The target is a DNA alkylation repair protein from the Terrabacteria group, and the sequence shown may be only one domain of it. The binder is a nanobody, a single antibody domain that usually grips its target with three loops, CDR1, CDR2 and CDR3, carried on a framework. Residues are numbered sequentially along each chain, not by an antibody scheme.

Target sequence: MPYIVGGYLFDKPRDVLYDLARSQNLWERRTAIVSTAYFIKQGDVADTFTIAEMLLNDDHDLIHKALGGWLREAGKKDQQELLRFLDLHAATMPRTALRYAIEHLDKAQRDHYRGMKQAM

Starting binder: EVQLVESGGGLVQPGGSLRLSCAASGSISDIISTAWYRQAPGKGRELVAGINFDGKLNYADSVKGRFTISRDNAKNTLYLQMNSLRPEDTAVYYCAFLLYIRSRSSVRRYWGQGTLVTVSS

Folding the sequences together gives this model.
Amino acid sequence: MPYIVGGYLFDKPRDVLYDLARSQNLWERRTAIVSTAYFIKQGDVADTFTIAEMLLNDDHDLIHKALGGWLREAGKKDQQELLRFLDLHAATMPRTALRYAIEHLDKAQRDHYRGMKQAM
Amino acid sequence: EVQLVESGGGLVQPGGSLRLSCAASGSISDIISTAWYRQAPGKGRELVAGINFDGKLNYADSVKGRFTISRDNAKNTLYLQMNSLRPEDTAVYYCAFLLYIRSRSSVRRYWGQGTLVTVSS
């Protein structure tokens, strides 16, 4: 599923992806973040971080898991972008999303971002 | 094209209050989110409070119950009411508007120049 939508959009304007991320429909919002998987495979992580930021305040656990999982995968391709995202958002983002997103960082980095909520 | 101007910072004693304002001008459409960030000396910039496109509010745990974010859509002005201020709130405060730019099929975050808040006895 994610590679079908992402593959279709790879060389086209991505307005529909951003429109999906604003949808009142849970499955359309989830499709927005999951569809960035194809772009990550091609080394393009920008849409993942943008869509993730749009969805940070979503209440649904399915969004939190998808968010964290695809942030983690984008971070494998570009760790510096993941660290910049976490510097801005780790203290306030959903805990499940954070746990998934930092899974492959080293222990010192994981402890740092996990602890940012307490430091604030 | 989009310009953000913060105001309302200053020196205040612990327990005091300040109200920050951020006036946005230019082509303001397709707002994804608006937020206040802060950066204390020697630290990274961090989210304080935000308003998402669906109106949902988000606050850092350290400011919940003390800070209130609001927005006047008619004036494109974002506010942060800061009550019960503590020395730990000392930072440069930045407003940010995250916009979707349809002509470029991309998002852009615009930042203000920042307004300093110092909480000290």

Every structure and every binding outcome described here comes from a prediction model; no assay has measured any of them.

In the modelled complex, the starting design lies across helices and loops of the target, and charge is prominent. In CDR3, binder Arg102 forms salt bridges with target Asp15 and Asp19, and Arg109 pairs with Glu53. In CDR2, Lys56 pairs with Asp59; in CDR1, Asp30 pairs with Arg22. Between these sit less polar contacts: Ile32 against Met54, Phe53 against Arg22, Leu98 against Glu53. Tyr100 both hydrogen-bonds Asp15 and packs on Tyr18. At the edge, framework residue Leu47 pairs backbone to backbone with Leu88.

This design is the first incumbent. Each mutant changes the incumbent of the moment and replaces it only if the model ranks it higher.

## Mutant 1: Ser33→Asn, Leu57→Ile

Ser33 sits in CDR1 and Leu57 in CDR2. Neither has a steady target contact in the starting design.

The mutant comes out far ahead in the prediction and becomes the incumbent. Asn33 now hydrogen-bonds target Glu53, while Ile57 still touches nothing steadily. Asn's longer polar side chain probably helps by reaching that acid, though the two mutations were not separated. Phe53 also gains packing on Met54.

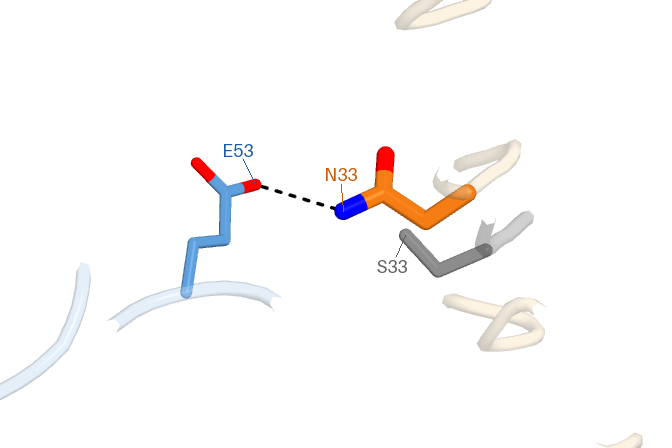
Ser33→Asn beside target Glu53, with the old side chain in gray, the new one in orange and the target's residue in blue. Throughout, dashed lines are the polar contacts of just the one model drawn; some don't hold up in repeat predictions, and the text doesn't count them.

## Mutant 2: Asn52→Leu, Lys56→His

Both residues are in CDR2. Asn52's side chain hydrogen-bonds the backbone of Met54, and Lys56 forms the salt bridge with Asp59.

Predicted affinity falls steeply, so the incumbent stays. The binder is modelled in a different pose, where Leu52 only grazes Thr31 and His56 has no steady partner. A likely reason is that Leu cannot hydrogen-bond through its side chain, and His is a weaker source of positive charge than Lys.

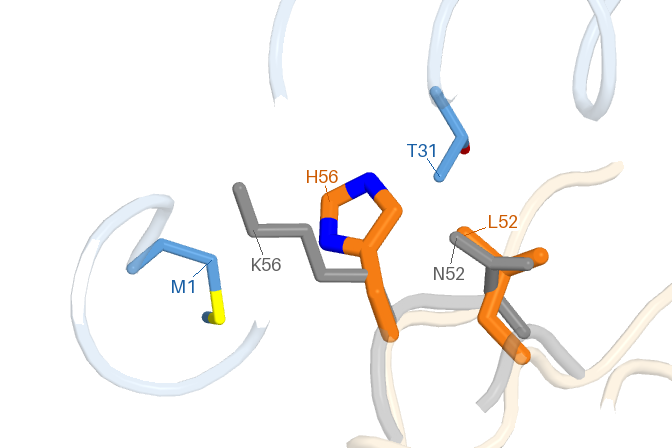
Asn52→Leu and Lys56→His, with the old binder laid onto the new pose, near target Met1 and Thr31.

## Mutant 3: Ile32→Val, Asn52→Gln, Phe53→Ser

Ile32, in CDR1, packs on Tyr18 and Met54. In CDR2, Asn52 holds the Met54 backbone and Phe53 lies against Arg22 and Met54.

By the model, this mutant is much less likely to bind, and the incumbent remains. No trustworthy placement emerges, so there are no new contacts to read. Val and Ser both offer less nonpolar surface than the residues they replace, which may weaken the hold around Met54.

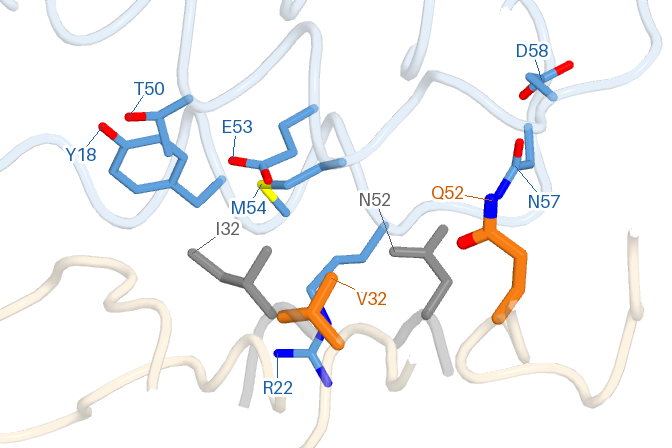
Ile32→Val and Asn52→Gln near target Tyr18, Glu53, Met54 and Asn57.

## Mutant 4: Ile31→Pro, Arg102→Pro

Ile31, in CDR1, hydrogen-bonds Arg22 through its own backbone. Arg102, in CDR3, bridges to Asp15 and Asp19.

The mutant lands far behind the incumbent, which is kept. Again the model cannot place the binder with confidence. Pro102 carries no charge to offer the two aspartates, a plausible contributor, but the effect of Pro31 cannot be told apart from it.

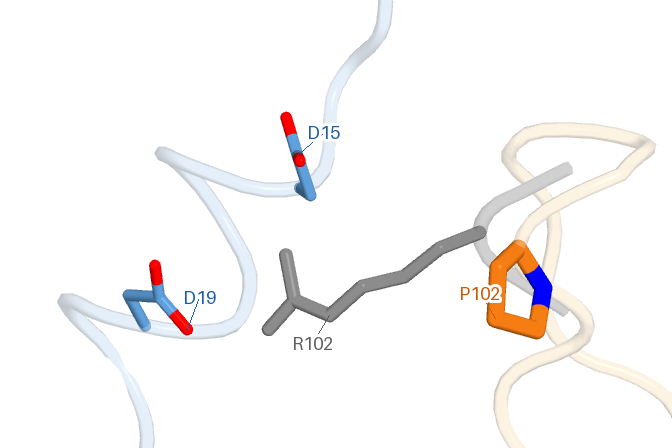
Arg102→Pro near target Asp15 and Asp19.

## Mutant 5: Ile32→Leu, Val107→Gly

Ile32 packs on Tyr18 and Met54; Val107, in CDR3, packs on Tyr18 and Thr50.

Predicted affinity rises, and both mutations are carried forward. Leu32 keeps the contacts Ile32 had, while Gly107 has almost none. Elsewhere, Tyr37 gains packing on His89 and the Leu47–Leu88 backbone pairing is present, but the hydrogen bonds from Asn33 and from the backbones of Asp30 and Ile31 are lost. This mixed ledger does not explain the gain.

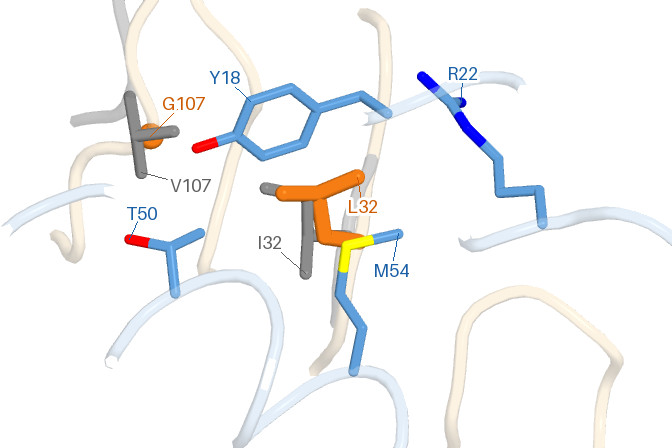
Ile32→Leu and Val107→Gly near target Tyr18, Thr50 and Met54.

## Mutant 6: Asn58→His, Arg109→Trp

Asn58, in CDR2, hydrogen-bonds and packs on target Asn57. Arg109, in CDR3, holds Glu53 by a salt bridge.

In the prediction this one comes out far behind, leaving the incumbent in place. His58 still packs on Asn57 but loses the hydrogen bond. Trp109 packs on and hydrogen-bonds Glu53, yet it is uncharged, so the salt bridge is gone; that loss may matter most. Asn52 also lets go of the Met54 backbone, and Leu47 of Leu88.

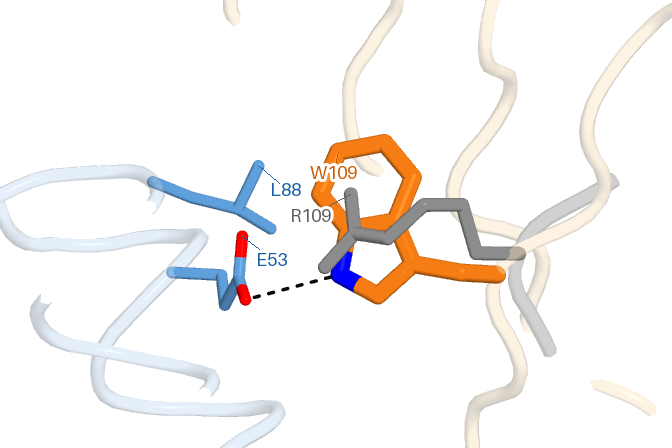
Arg109→Trp near target Glu53 and Leu88.

## Mutant 7: Leu32→Ile, Asn52→Leu, Lys56→Gln

Leu32 packs on Tyr18 and Met54, Asn52 hydrogen-bonds the Met54 backbone, and Lys56 pairs with Asp59.

The model gives this mutant a much lower chance of binding, and the incumbent holds. It finds no reliable pose. Ile32 was accommodated in earlier designs, so suspicion falls more on the CDR2 pair, which gives up a polar side chain and a positive charge.

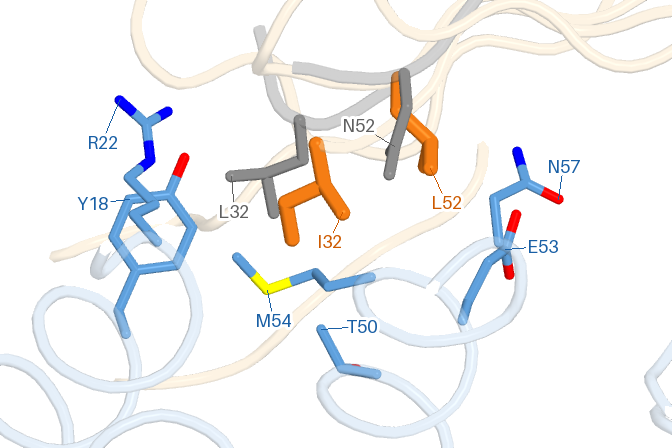
Leu32→Ile and Asn52→Leu near target Tyr18, Glu53 and Met54.

## Mutant 8: Asn52→Leu, Tyr100→Trp, Arg109→Asn

Asn52 again holds the Met54 backbone. Tyr100 hydrogen-bonds Asp15, at both side chain and backbone, and packs on Asp15 and Tyr18. Arg109 pairs with Glu53.

Predicted affinity drops sharply; the incumbent is unchanged. With no dependable pose, the cause can only be inferred. Trp keeps an aromatic ring but lacks Tyr's hydroxyl, and Asn109 has no charge for Glu53. Any of the three mutations could be responsible.

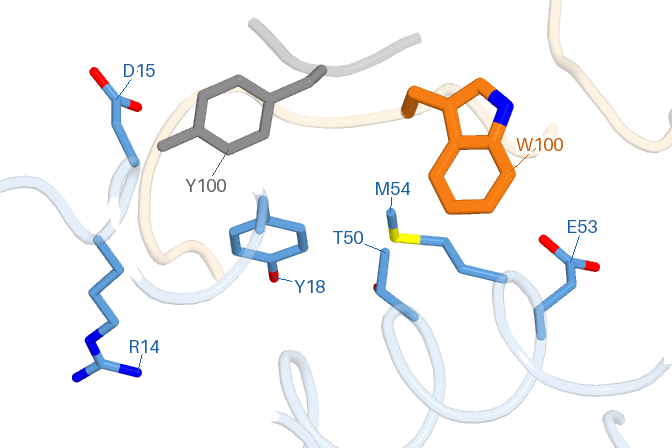
Tyr100→Trp near target Asp15, Tyr18 and Glu53.

## Mutant 9: Asp54→Asn, Ile101→Tyr, Arg109→Lys

Asp54, in CDR2, and Ile101, in CDR3, have no steady target contact. Arg109 has its salt bridge with Glu53.

This mutant comes out ahead in the prediction and becomes the incumbent, with all three mutations kept. Lys109 preserves the salt bridge, as its positive charge would suggest. Asn54 and Tyr101 still touch nothing steadily, but Lys56 gains packing on Asn57 and a hydrogen bond to its backbone. Which mutation brings the gain is unclear.

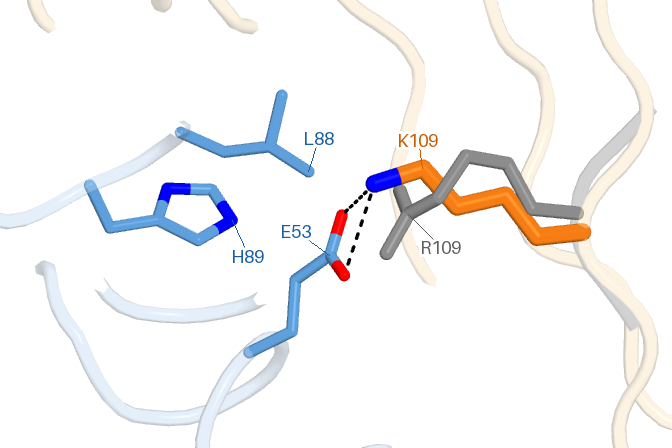
Arg109→Lys near target Glu53, Leu88 and His89.

## Mutant 10: Asp30→Asn, Lys56→Gln

Asp30 forms a salt bridge with Arg22. Lys56 pairs with Asp59 and also holds Asn57.

The mutant is less likely to bind, by the model, so the incumbent stays. Asn30 has only a faint contact with Arg22, and Gln56 is similarly loose against Asn57 and Asp59. Both replacements are neutral, and losing two charge pairs at once is the probable reason.

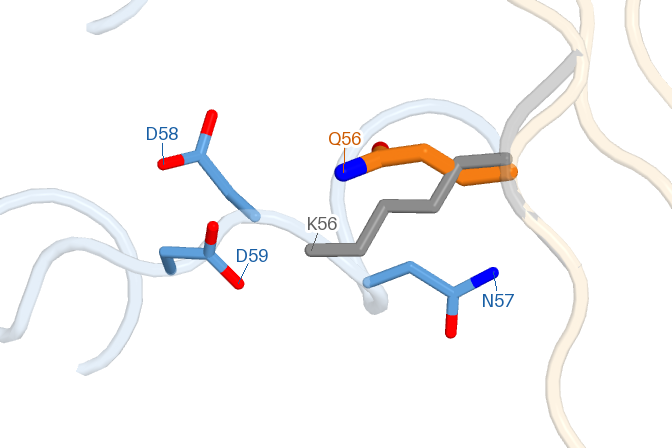
Lys56→Gln near target Asn57, Asp58 and Asp59.

## Mutant 11: Asn33→Phe, Leu98→Pro

Asn33 hydrogen-bonds Glu53. Leu98, in CDR3, packs on Thr50 and the same Glu53.

It falls far behind in the prediction, and the incumbent is retained. The model offers no pose it trusts. Phe33 cannot hydrogen-bond Glu53 through its side chain, which may contribute; the share owed to Pro98 is unknown.

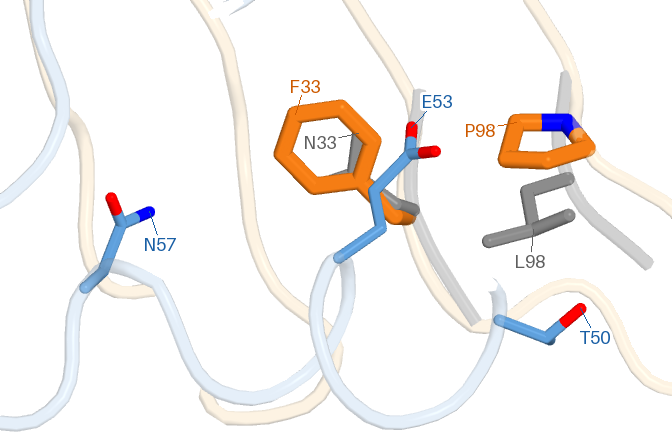
Asn33→Phe and Leu98→Pro, laid onto the earlier design's pose, near target Thr50, Glu53 and Asn57.

## Mutant 12: Phe53→His, Tyr100→Pro

Phe53 packs on Arg22 and Met54, while Tyr100 hydrogen-bonds Asp15 and packs on Tyr18.

Predicted affinity falls by a wide margin, and the incumbent stands. No confident arrangement is found. His is more polar than Phe, and Pro has neither Tyr's ring nor its hydroxyl, so both sites plausibly lose out.

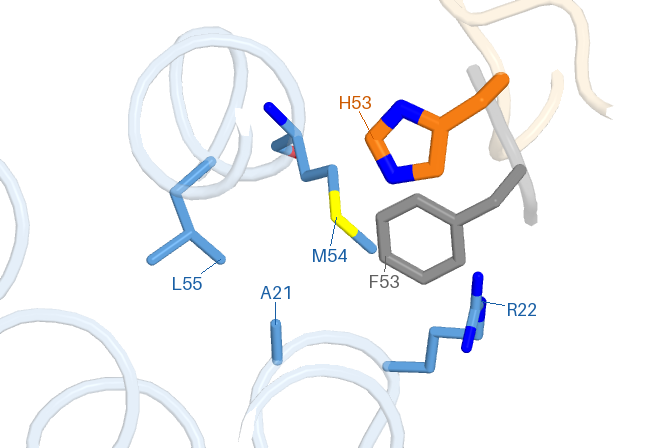
Phe53→His near target Ala21, Arg22, Met54 and Leu55.

## Mutant 13: Leu98→Met, Tyr100→Thr

Leu98 packs on Thr50 and Glu53. Tyr100 makes its hydrogen bonds to Asp15 and packs on Tyr18.

The model again rates binding much less likely, and the incumbent is kept. The pose is too uncertain to interpret. Thr retains a hydroxyl but has no aromatic ring, which suggests that a hydroxyl alone is not enough at position 100, though Met98 clouds the comparison.

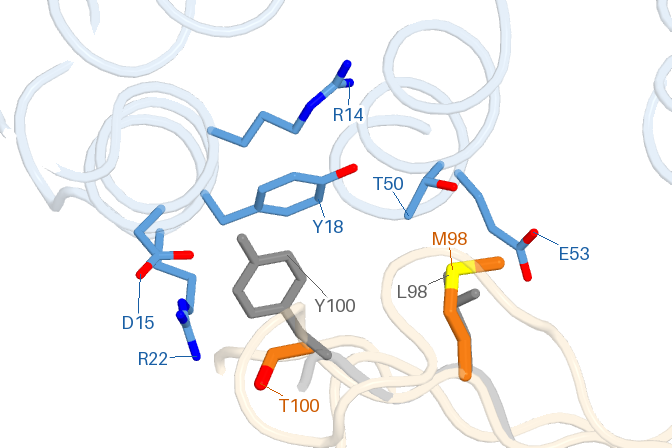
Leu98→Met and Tyr100→Thr, laid onto the earlier design's pose, near target Asp15, Tyr18, Thr50 and Glu53.

## Mutant 14: Leu32→Val, Lys56→Glu, Lys109→Arg

Leu32 packs on Tyr18 and Met54, Lys56 pairs with Asp59, and Lys109 pairs with Glu53.

Here the mutant comes out behind, and the incumbent remains. Arg109 keeps the salt bridge and adds packing on Leu88, but Val32 reaches only Met54, and Glu56 packs on Asn57 without pairing with Asp59. A negative charge facing that aspartate is the likeliest liability. The Asp30–Arg22 salt bridge disappears as well.

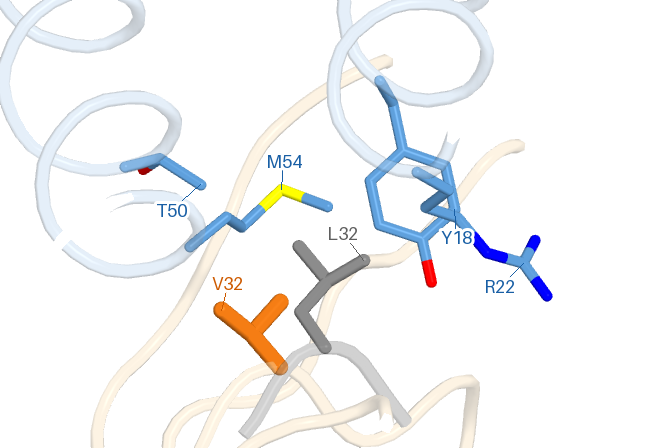
Leu32→Val near target Tyr18, Arg22, Thr50 and Met54.

## Mutant 15: Tyr100→Met, Arg102→Lys

Tyr100 hydrogen-bonds Asp15 and packs on Asp15 and Tyr18. Arg102 bridges to Asp15 and Asp19, despite lying close to the like-charged Arg22.

Predicted affinity falls, and the incumbent is not replaced. Met100 packs on Tyr18 alone, Lys102 packs on Asp15 without a salt bridge, and Ser105 loses its hydrogen bond to Asp15. Met's lack of a hydroxyl probably costs contact with Asp15, though Lys102 may share the blame.

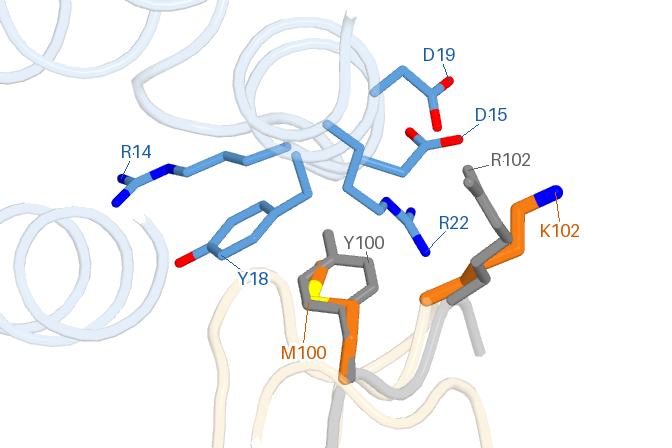
Tyr100→Met and Arg102→Lys near target Asp15, Tyr18, Asp19 and Arg22.

## The overall best

The best design is mutant 9. It differs from the start by Leu32, Asn33, Asn54, Ile57, Tyr101, Gly107 and Lys109, and the model predicts far stronger binding than for the starting design.

Final binder: EVQLVESGGGLVQPGGSLRLSCAASGSISDILNTAWYRQAPGKGRELVAGINFNGKINYADSVKGRFTISRDNAKNTLYLQMNSLRPEDTAVYYCAFLLYYRSRSSGRKYWGQGTLVTVSS

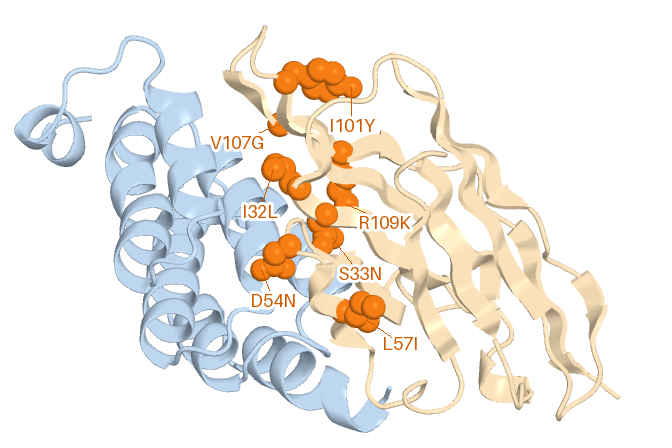
The whole final complex, with the target in pale blue, the binder in pale orange, and the side chains that differ from the start as orange spheres.

## What this target wants from a binder

The predictions favor matching the target's acidic patches with positive charge. Position 109 wants Lys or Arg for Glu53; the uncharged Trp and Asn appear only in mutants that rank far lower. Position 56 favors Lys near Asp59, since His, Gln and Glu all accompany losses. Position 102 favors Arg facing Asp15 and Asp19, with even Lys losing the salt bridges. The reverse holds at position 30, where Asp suits target Arg22.

Position 100 favors Tyr, which combines a ring with a hydroxyl; Trp, Pro, Thr and Met all come with lower predictions. Asn is favored at 52, for the Met54 backbone, and at 33, near Glu53. Around Met54, the model prefers Leu at 32 and Phe at 53, and Leu98 is best left alone.

Avoid neutral or acidic replacements at the positively charged positions, and proline at 31, 98, 100 or 102. Most of these mutations were tried in company, so each lesson is a lead for single-mutation tests, not a settled rule.